A nanobody against a bacterial PPC domain

The binder covers a surface of strands, loops and part of a helix on a bacterial PPC domain-containing protein. Acidic and polar side chains there mix with exposed backbone and a few small nonpolar groups. The binder is a 116-residue nanobody (VHH) that makes contact through its framework and all three CDR loops. All structures and changes in binding here come from computation rather than experiment.

Target sequence: MIHMGVCEVTVSSGQSIKETLSAYIQQQGWESVYLCGAVGSVIDCAFTAPIENQLPLRTLSTPCHDAAELLSFTGEIMKRERMDPALAAVYSDKTSPLFIHIHASVATAGGHVMGGGLVDGKAFRSVRIFLIPLES

Starting binder: QVQLVESGGGLVRTGGSLRLSCAASGSILKNSRTKWYRQAPGLQREWIATIYTRGSVSYASSVEGRFTGSRENEETVYLYLNNLEPEDTAVYYCEVIVLETPDYYWGQGTQVTVSS

Structure prediction before any mutation:
């Protein structure tokens, strides 16, 4: 079976990754989107990770200010009304039309790798993002 | 506890300028990102700019070249609105993302009205 609907979004140098995605998806009117991956270079990123081996979840974010190569990029984006109630309990932006949940990893100079839940970041040269709308 | 207060909105003519400010209690902007959004009646909110922790700024294409964001200190971020057009009429909001956890905060908004 051929699966249609793989779309590509380009984030140009200096543009916000999350905000470019949000604007594109809102323009398309999609209910739910799977983020398959992305290729490019990024800068001014920050990543969250859990700091305890217990619930409820506590996290810290680690900034990655330097330019980096994007290694992994996956996630989900959906309209607010489609949020899992458990996700809604932790999502603090009550006015956003979209829930944006991205996990990414990057490599900096010297081959050092870091990542986690992406808070946001910018494209350094560019980032090409591949995504599939899951529902209409 | 964080409080965000937007100010600087008002009524201006086409071609006019305003300076919006987003003031945060304490020094929370030190390790944060500040985003500006706007929302006109009946429309979805529109992202305008993101001011990053180290002071660089990303702009939406609709405002690039006309709007300038800056972080002045650990308590205040400005958005300079130049060459305003009637289409810029909206309530302008700041959102602060304190990166540590992260935590997200919104202000109440400030009205900008651009007359023909």
């Amino acid at each position: 079976m051929i699966h249609m609907g793989v779309c590509e979004v380009t984030v140009s140098s200096g543009q916000s990754i999350k905000e470019t995605l949000s604007a594109y998806i809102q323009q398309q009117g999609w209910e739910s989107v799977y983020l398959c991956g992305a290729v490019g270079s990024v800068i001014d990123c920050a990543f969250t990770a859990p700091i305890e081996n217990q619930l409820p979840l506590r996290t810290l974010s680690t900034p990655c200010h330097d330019a980096a190569e994007l290694l992994s990029f996956t996630g989900e984006i959906m309209k607010r009304e489609r949020m899992d109630p458990a996700l809604a309990a932790v999502y603090s932006d009550k006015t956003s039309p979209l829930f944006i949940h991205i996990h990414a990893s990057v490599a900096t100079a010297g081959g050092h790798v870091m990542g986690g839940g992406l808070v946001d970041g910018k494209a350094f040269r560019s980032v090409r993002i591949f995504l599939i709308p899951l529902e209409s | 506890q964080v409080q965000l207060v937007e100010s600087g909105g008002g009524l201006v003519r086409t071609g006019g300028s305003l300076r919006l400010s987003c003031a945060a209690s304490g020094s929370i902007l030190k390790n944060s990102r500040t985003k500006w959004y706007r929302q006109a009646p009946g429309l979805q909110r529109e992202w305008i700019a993101t001011i990053y922790t180290r002071g660089s700024v990303s702009y939406a294409s609709s405002v690039e070249g006309r709007f300038t964001g800056s972080r002045e200190n650990e308590e205040t971020v400005y958005l300079y609105l130049n060459n305003l057009e009637p289409e810029d009429t909206a309530v302008y909001y700041c959102e602060v993302i304190v990166l540590e956890t992260p935590d997200y905060y919104w202000g109440q908004g400030t009205q900008v009205t651009v007359s023909s």

Residues are numbered sequentially along each chain, not by an antibody scheme. Each variant is made from, and compared with, the best design so far, called the working design.

1. The binder's Tyr52, in CDR2, rests against target Asp44 and Lys122. Does Tyr52→Gln weaken the interaction? Prediction: yes, it weakens it, and Tyr52 stays. The variant has no reliable modelled pose, so its contacts are unknown. A flexible amide probably cannot replace the broad, flat surface of an aromatic ring.

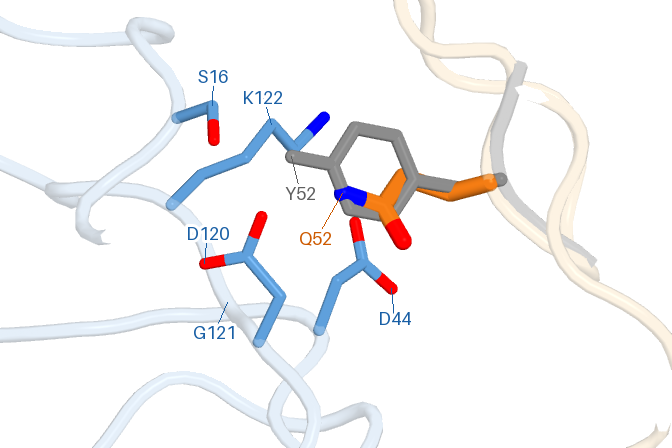
Tyr52→Gln overlaid on the earlier pose near target Asp44 and Lys122, with the old side chain gray, the new one orange and target residues blue. The close-ups each come from a single predicted structure, whose polar contacts are dashed; the description keeps to bonds found in a majority of the models.

2. In CDR3, the binder's Glu100 forms a backbone-to-backbone hydrogen bond with target Ser61. What is the call on Glu100→Leu: keep, cut or indifferent? Prediction: cut; binding worsens. The variant cannot be placed with confidence. Leucine has the same backbone groups, so the known contact does not explain the loss, though a polar side chain may suit this part of the loop better.

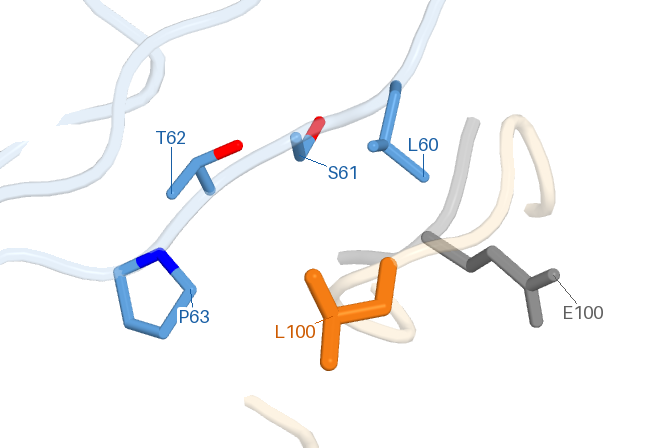
Glu100→Leu beside target Leu60, Ser61, Thr62 and Pro63.

3. True or false: Tyr52→Leu, replacing the binder's ring against target Asp44 and Lys122, would cost some binding. Prediction: true, binding is lost, and the tyrosine is retained. Again no dependable pose emerges. With both glutamine and leucine falling short, the position seems to need aromatic size and shape rather than hydrophobicity alone.

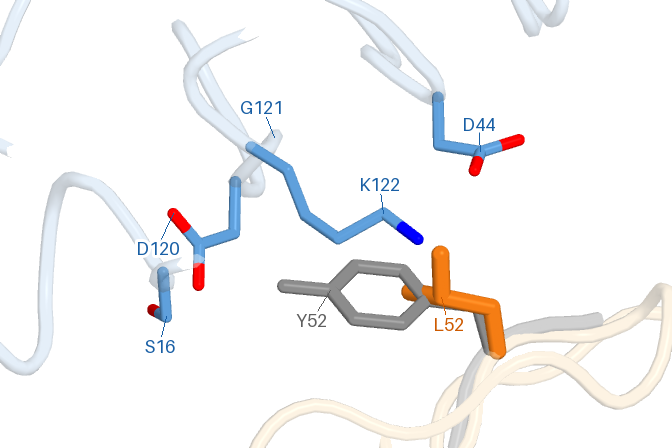
Tyr52→Leu overlaid on the earlier pose near target Ser16, Asp44 and Lys122.

4. The binder's Arg33, in CDR1, hydrogen-bonds to the backbone of target Asp44, Cys45 and Asp120. Would Arg33→Asp be a gain or a loss? Prediction: a loss, so the mutation is dropped. The pose is too uncertain to read. Aspartate is short, cannot donate those hydrogen bonds and would bring negative charge near two target aspartates, all plausible liabilities.

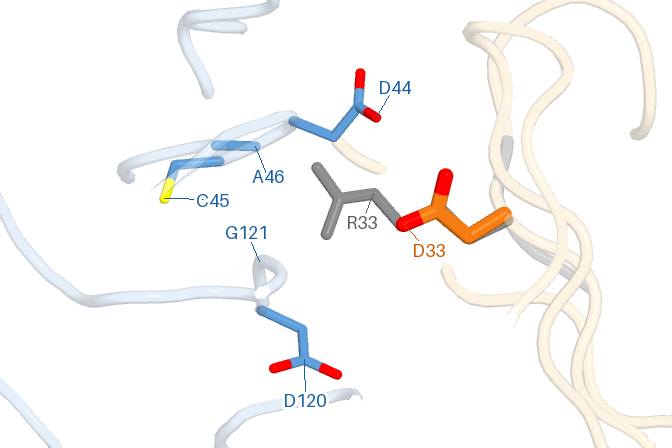
Arg33→Asp overlaid on the earlier pose near target Asp44, Cys45 and Asp120.

5. In CDR2, the binder's Arg54 lies against target His65. Is binding impaired by Arg54→Gly? Prediction: yes, impaired, and Arg54 stays. There is no trustworthy pose for this variant. Glycine leaves no side chain to meet the histidine, removes a positive charge near target Asp44 and Asp66, and may loosen the loop.

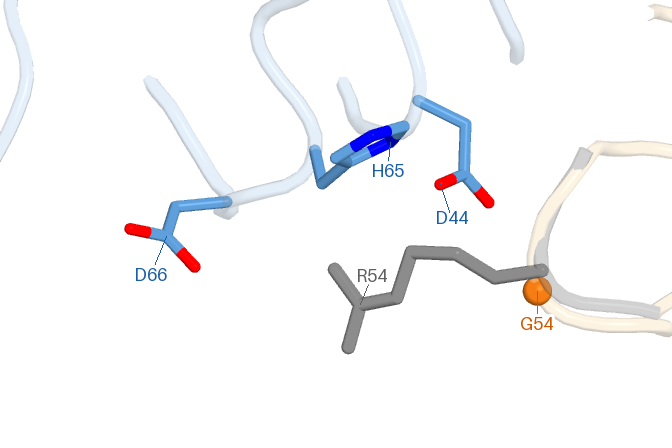
Arg54→Gly beside target Asp44, His65 and Asp66.

6. The binder's Pro102, in CDR3, sits against target Thr48. Which binds more tightly, the Pro102→Asn variant or the working design? Prediction: neither; they look about equivalent, and the proline remains. Asparagine hydrogen-bonds to target Thr59 and Ser61, and the backbone pairing with Ser61 shifts from binder Glu100 to Leu99. Meanwhile, binder Lys35 loses its salt bridge to target Asp120, and binder Tyr37 its packing on target Glu19. The gains and losses appear to cancel.

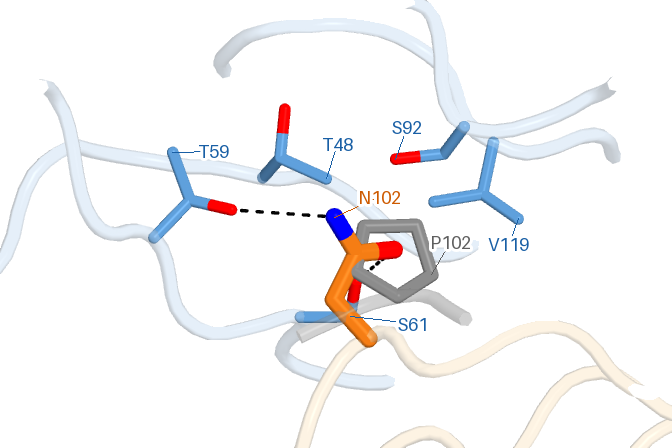
Pro102→Asn near target Thr48, Thr59 and Ser61.

7. Also in CDR3, the binder's Ile97 only grazes target Val119. Does Ile97→Met weaken the interaction? Prediction: yes, it does, so Ile97 is kept. The variant has no convincing pose, and so light a contact hardly explains the drop. Branched isoleucine may brace the loop better than flexible methionine does.

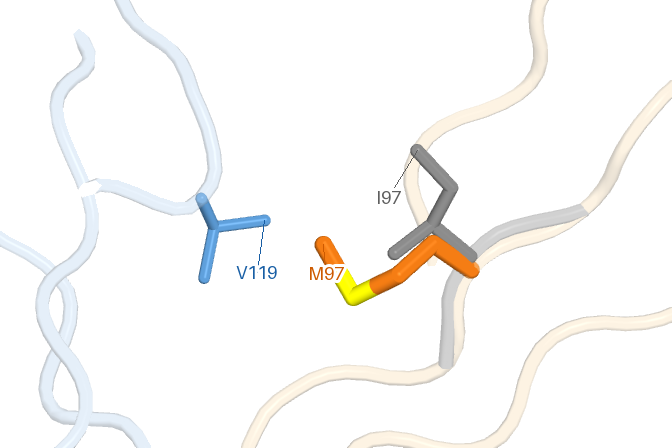
Ile97→Met overlaid on the earlier pose beside target Val119.

8. The binder's Thr50, in CDR2, makes no consistent contact with the target. Is Thr50→Ile one to keep, one to cut, or indifferent? Prediction: keep; binding improves, and this becomes the working design. Isoleucine just brushes target Ser16 and Glu19. Elsewhere, binder Arg45 gains a hydrogen bond to the backbone of target Thr95, binder Glu95 bonds to that same threonine, and binder Tyr104 settles against target Asp93. Binder Tyr37 loses its contacts with Glu19, and Lys35 its salt bridge to Asp120. The larger nonpolar group may reseat the binder, but these mixed changes give no clear cause.

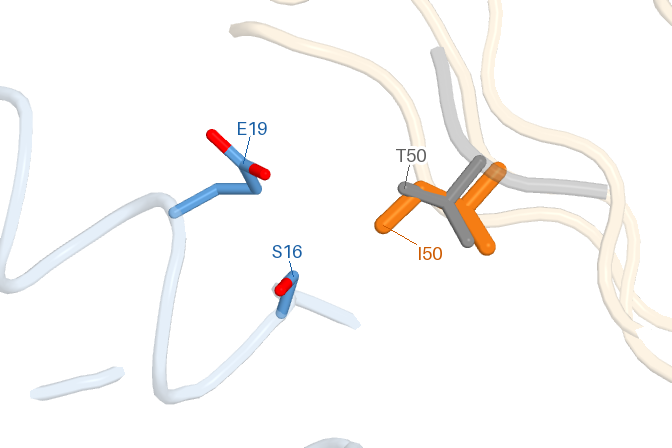
Thr50→Ile near target Ser16 and Glu19.

9. The binder's Ser58, in CDR2, hydrogen-bonds to the backbone of target Gly14. True or false: Ser58→Thr would cost some binding. Prediction: true, binding is lost, and Ser58 stays. Threonine keeps the hydrogen bond and adds packing on target Lys122. Along the loop, however, binder Thr53 loses its packing on target His65, and Arg54 loses a salt bridge it has by now formed with target Asp66. The extra methyl group may nudge CDR2 out of position.

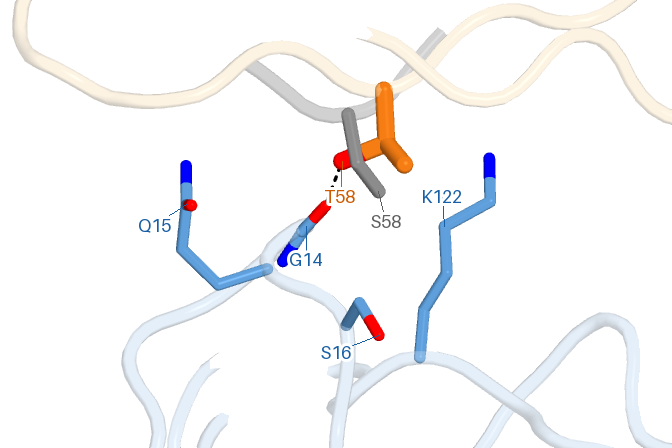
Ser58→Thr near target Gly14 and Lys122.

10. The binder's Tyr52 still lies against target Asp44 and Lys122. Would Tyr52→Trp be a gain or a loss? Prediction: a gain, and Trp52 joins Ile50 in the working design. The indole spreads over target Ser16, Asp120, Gly121 and Lys122, although binder Ser56 gives up its hydrogen bond to target Asp44. Glycine leaves its backbone exposed and lysine offers a long hydrocarbon stem, both good resting places for a ring. A preference for broad aromatic surface would also account for the glutamine and leucine results.

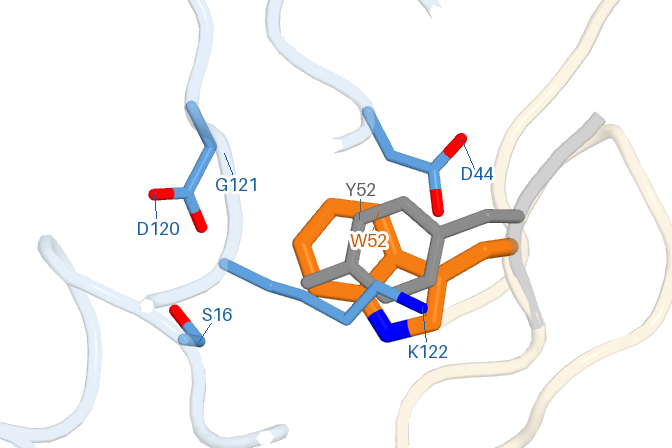
Tyr52→Trp among target Ser16, Asp44, Asp120, Gly121 and Lys122.

11. In the working design, binder Arg33 hydrogen-bonds to the backbone of target Asp44 and Asp120 and also leans on Asp120. Is binding impaired by Arg33→Trp? Prediction: not at all; it is enhanced, and Trp33 is carried forward. Tryptophan covers target Ala46, Val119 and Asp120. Binder Lys35 regains its salt bridge to Asp120, and Tyr37 its packing on target Glu19. Positive charge at position 33 thus appears dispensable. Taken with the aspartate result, this suggests that the site rewards a large side chain able to cover its nonpolar patch.

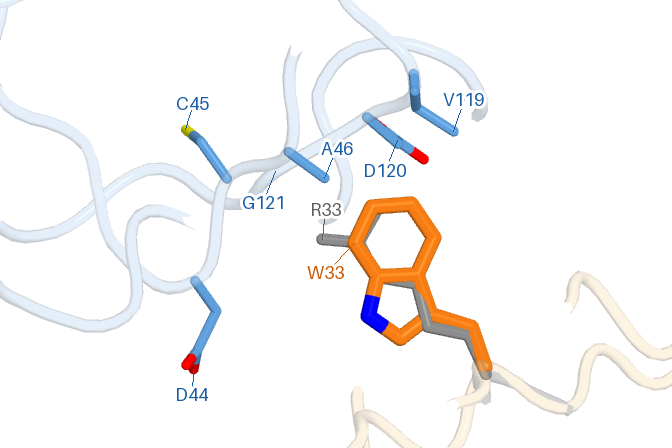
Arg33→Trp among target Asp44, Ala46, Val119 and Asp120.

12. Binder Ser58 still donates its hydrogen bond to the backbone of target Gly14. Which binds more tightly, the Ser58→Asp variant or the working design? Prediction: the working design, by a wide margin, so it stands. Aspartate touches Gly14 and forms a salt bridge with target Lys122, but the hydrogen bond is gone. The new ion pair may not repay the cost of stripping water from a carboxylate and setting it against backbone. Since threonine also fares worse, both small size and a hydroxyl seem to matter.

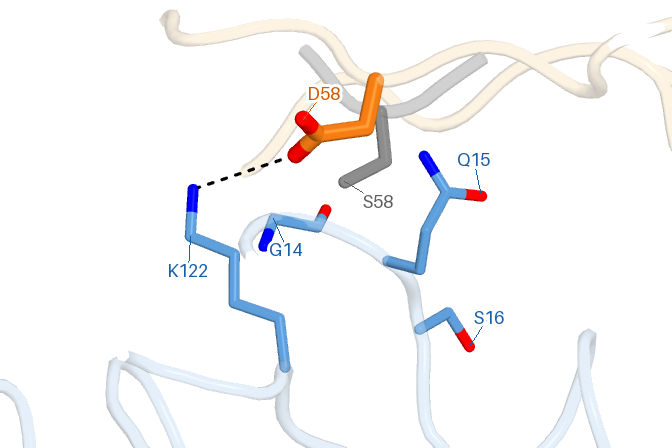
Ser58→Asp near target Gly14, Gln15 and Lys122.

13. The binder's Tyr104, in CDR3, rests on target Ser92 and Asp93. Does Tyr104→Lys weaken the interaction? Prediction: yes, it weakens it, and the mutation is discarded. Lysine only skims Ser92 and forms no salt bridge with Asp93. Binder Arg45 pairs with that aspartate instead, giving up its bond to the backbone of target Thr95. Binder Trp106 also leaves Thr95, and Thr101 loses its backbone bond to target Thr59, while Trp33 gains contact with target Cys45. An unpartnered positive charge may unsettle this edge of the interface.

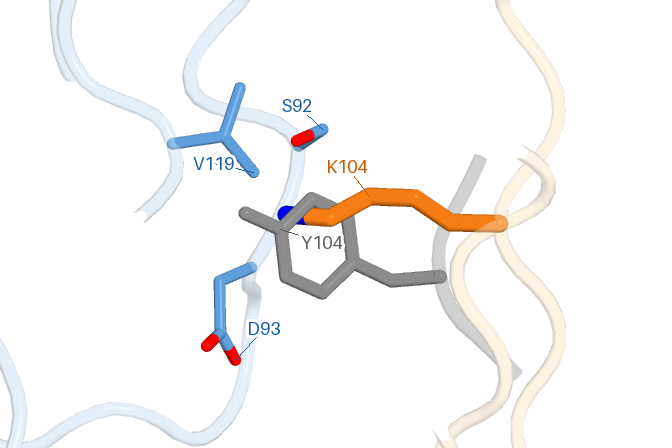
Tyr104→Lys near target Ser92, Asp93 and Val119.

14. In CDR2, the binder's Thr53 makes only glancing contact with target His65. What is the call on Thr53→Ile: keep, cut or indifferent? Prediction: indifferent; binding is about flat, and Thr53 remains. Isoleucine meets His65 just as lightly, so the added nonpolar surface probably finds little to cover.

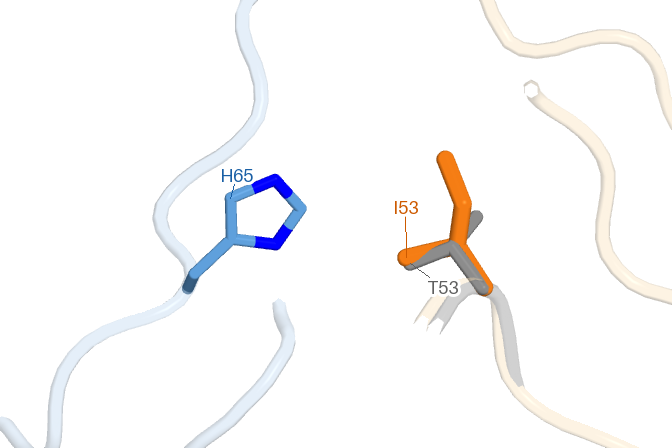
Thr53→Ile beside target His65.

15. True or false: Tyr104→Thr, replacing the binder's ring against target Ser92 and Asp93, would cost some binding. Prediction: false; binding is roughly retained, and without a gain Tyr104 stays. Threonine makes no lasting target contact. Binder Arg45, Thr101 and Trp33 change much as they do with lysine, but Trp106 is not dislodged from target Thr95. Binder Gln44 gains packing on target Pro97, while Tyr59 loses a backbone bond to target Gln15. The ring therefore looks dispensable, and lysine's penalty more likely reflects its own charge or length.

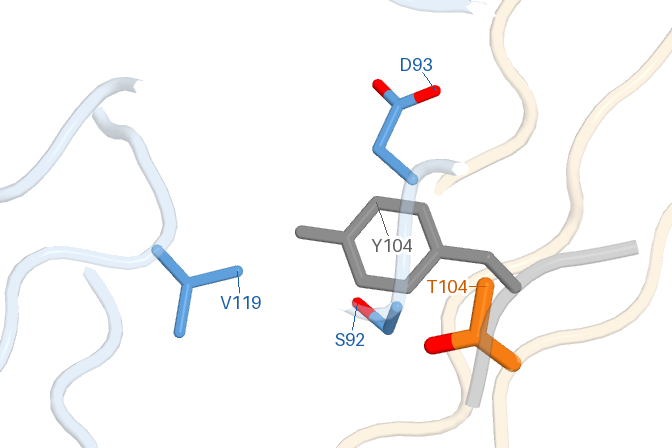
Tyr104→Thr near target Ser92, Asp93 and Val119.

The best design overall is variant 11, which carries Arg33→Trp, Thr50→Ile and Tyr52→Trp. It is predicted to bind far better than the starting nanobody, with a confidently modelled interface.

Final binder: QVQLVESGGGLVRTGGSLRLSCAASGSILKNSWTKWYRQAPGLQREWIAIIWTRGSVSYASSVEGRFTGSRENEETVYLYLNNLEPEDTAVYYCEVIVLETPDYYWGQGTQVTVSS

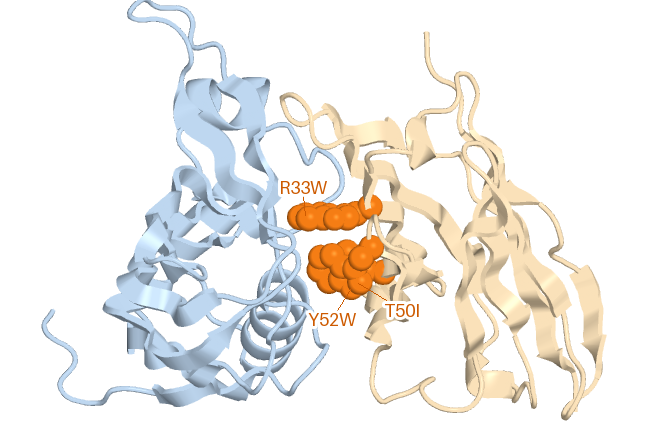
The whole final complex, with the target pale blue, the binder pale orange and the side chains that differ from the start as orange spheres.

For this target, the predictions favor large aromatic side chains at two binder positions: Trp33 over target Ala46, Val119 and Asp120, and Trp52 over target Ser16, Gly121 and Lys122. They also favor isoleucine over threonine at position 50, although it makes little direct contact.

Polar contacts surround this packing. Binder Ser58 offers a small hydroxyl to the backbone of target Gly14, and Arg54 reaches target Asp44 and His65. Binder Lys35 pairs with target Glu19 and Asp120, framework Tyr37 and Trp47 meet Glu19, and Arg45 bonds to target Thr95, though these four are never mutated. CDR3 uses its backbone to bond with target Thr59 and Ser61, and does better with Ile97 and Glu100 than with methionine and leucine in their places. Positions 53, 102 and 104 tolerate isoleucine, asparagine and threonine, respectively, without a gain.

The predictions argue against nonaromatic replacements at 52, aspartate at 33, glycine at 54, lysine at 104, and threonine or especially aspartate at 58. On this surface, covering nonpolar patches and exposed backbone is expected to help more than adding a charge merely because an opposite one lies nearby.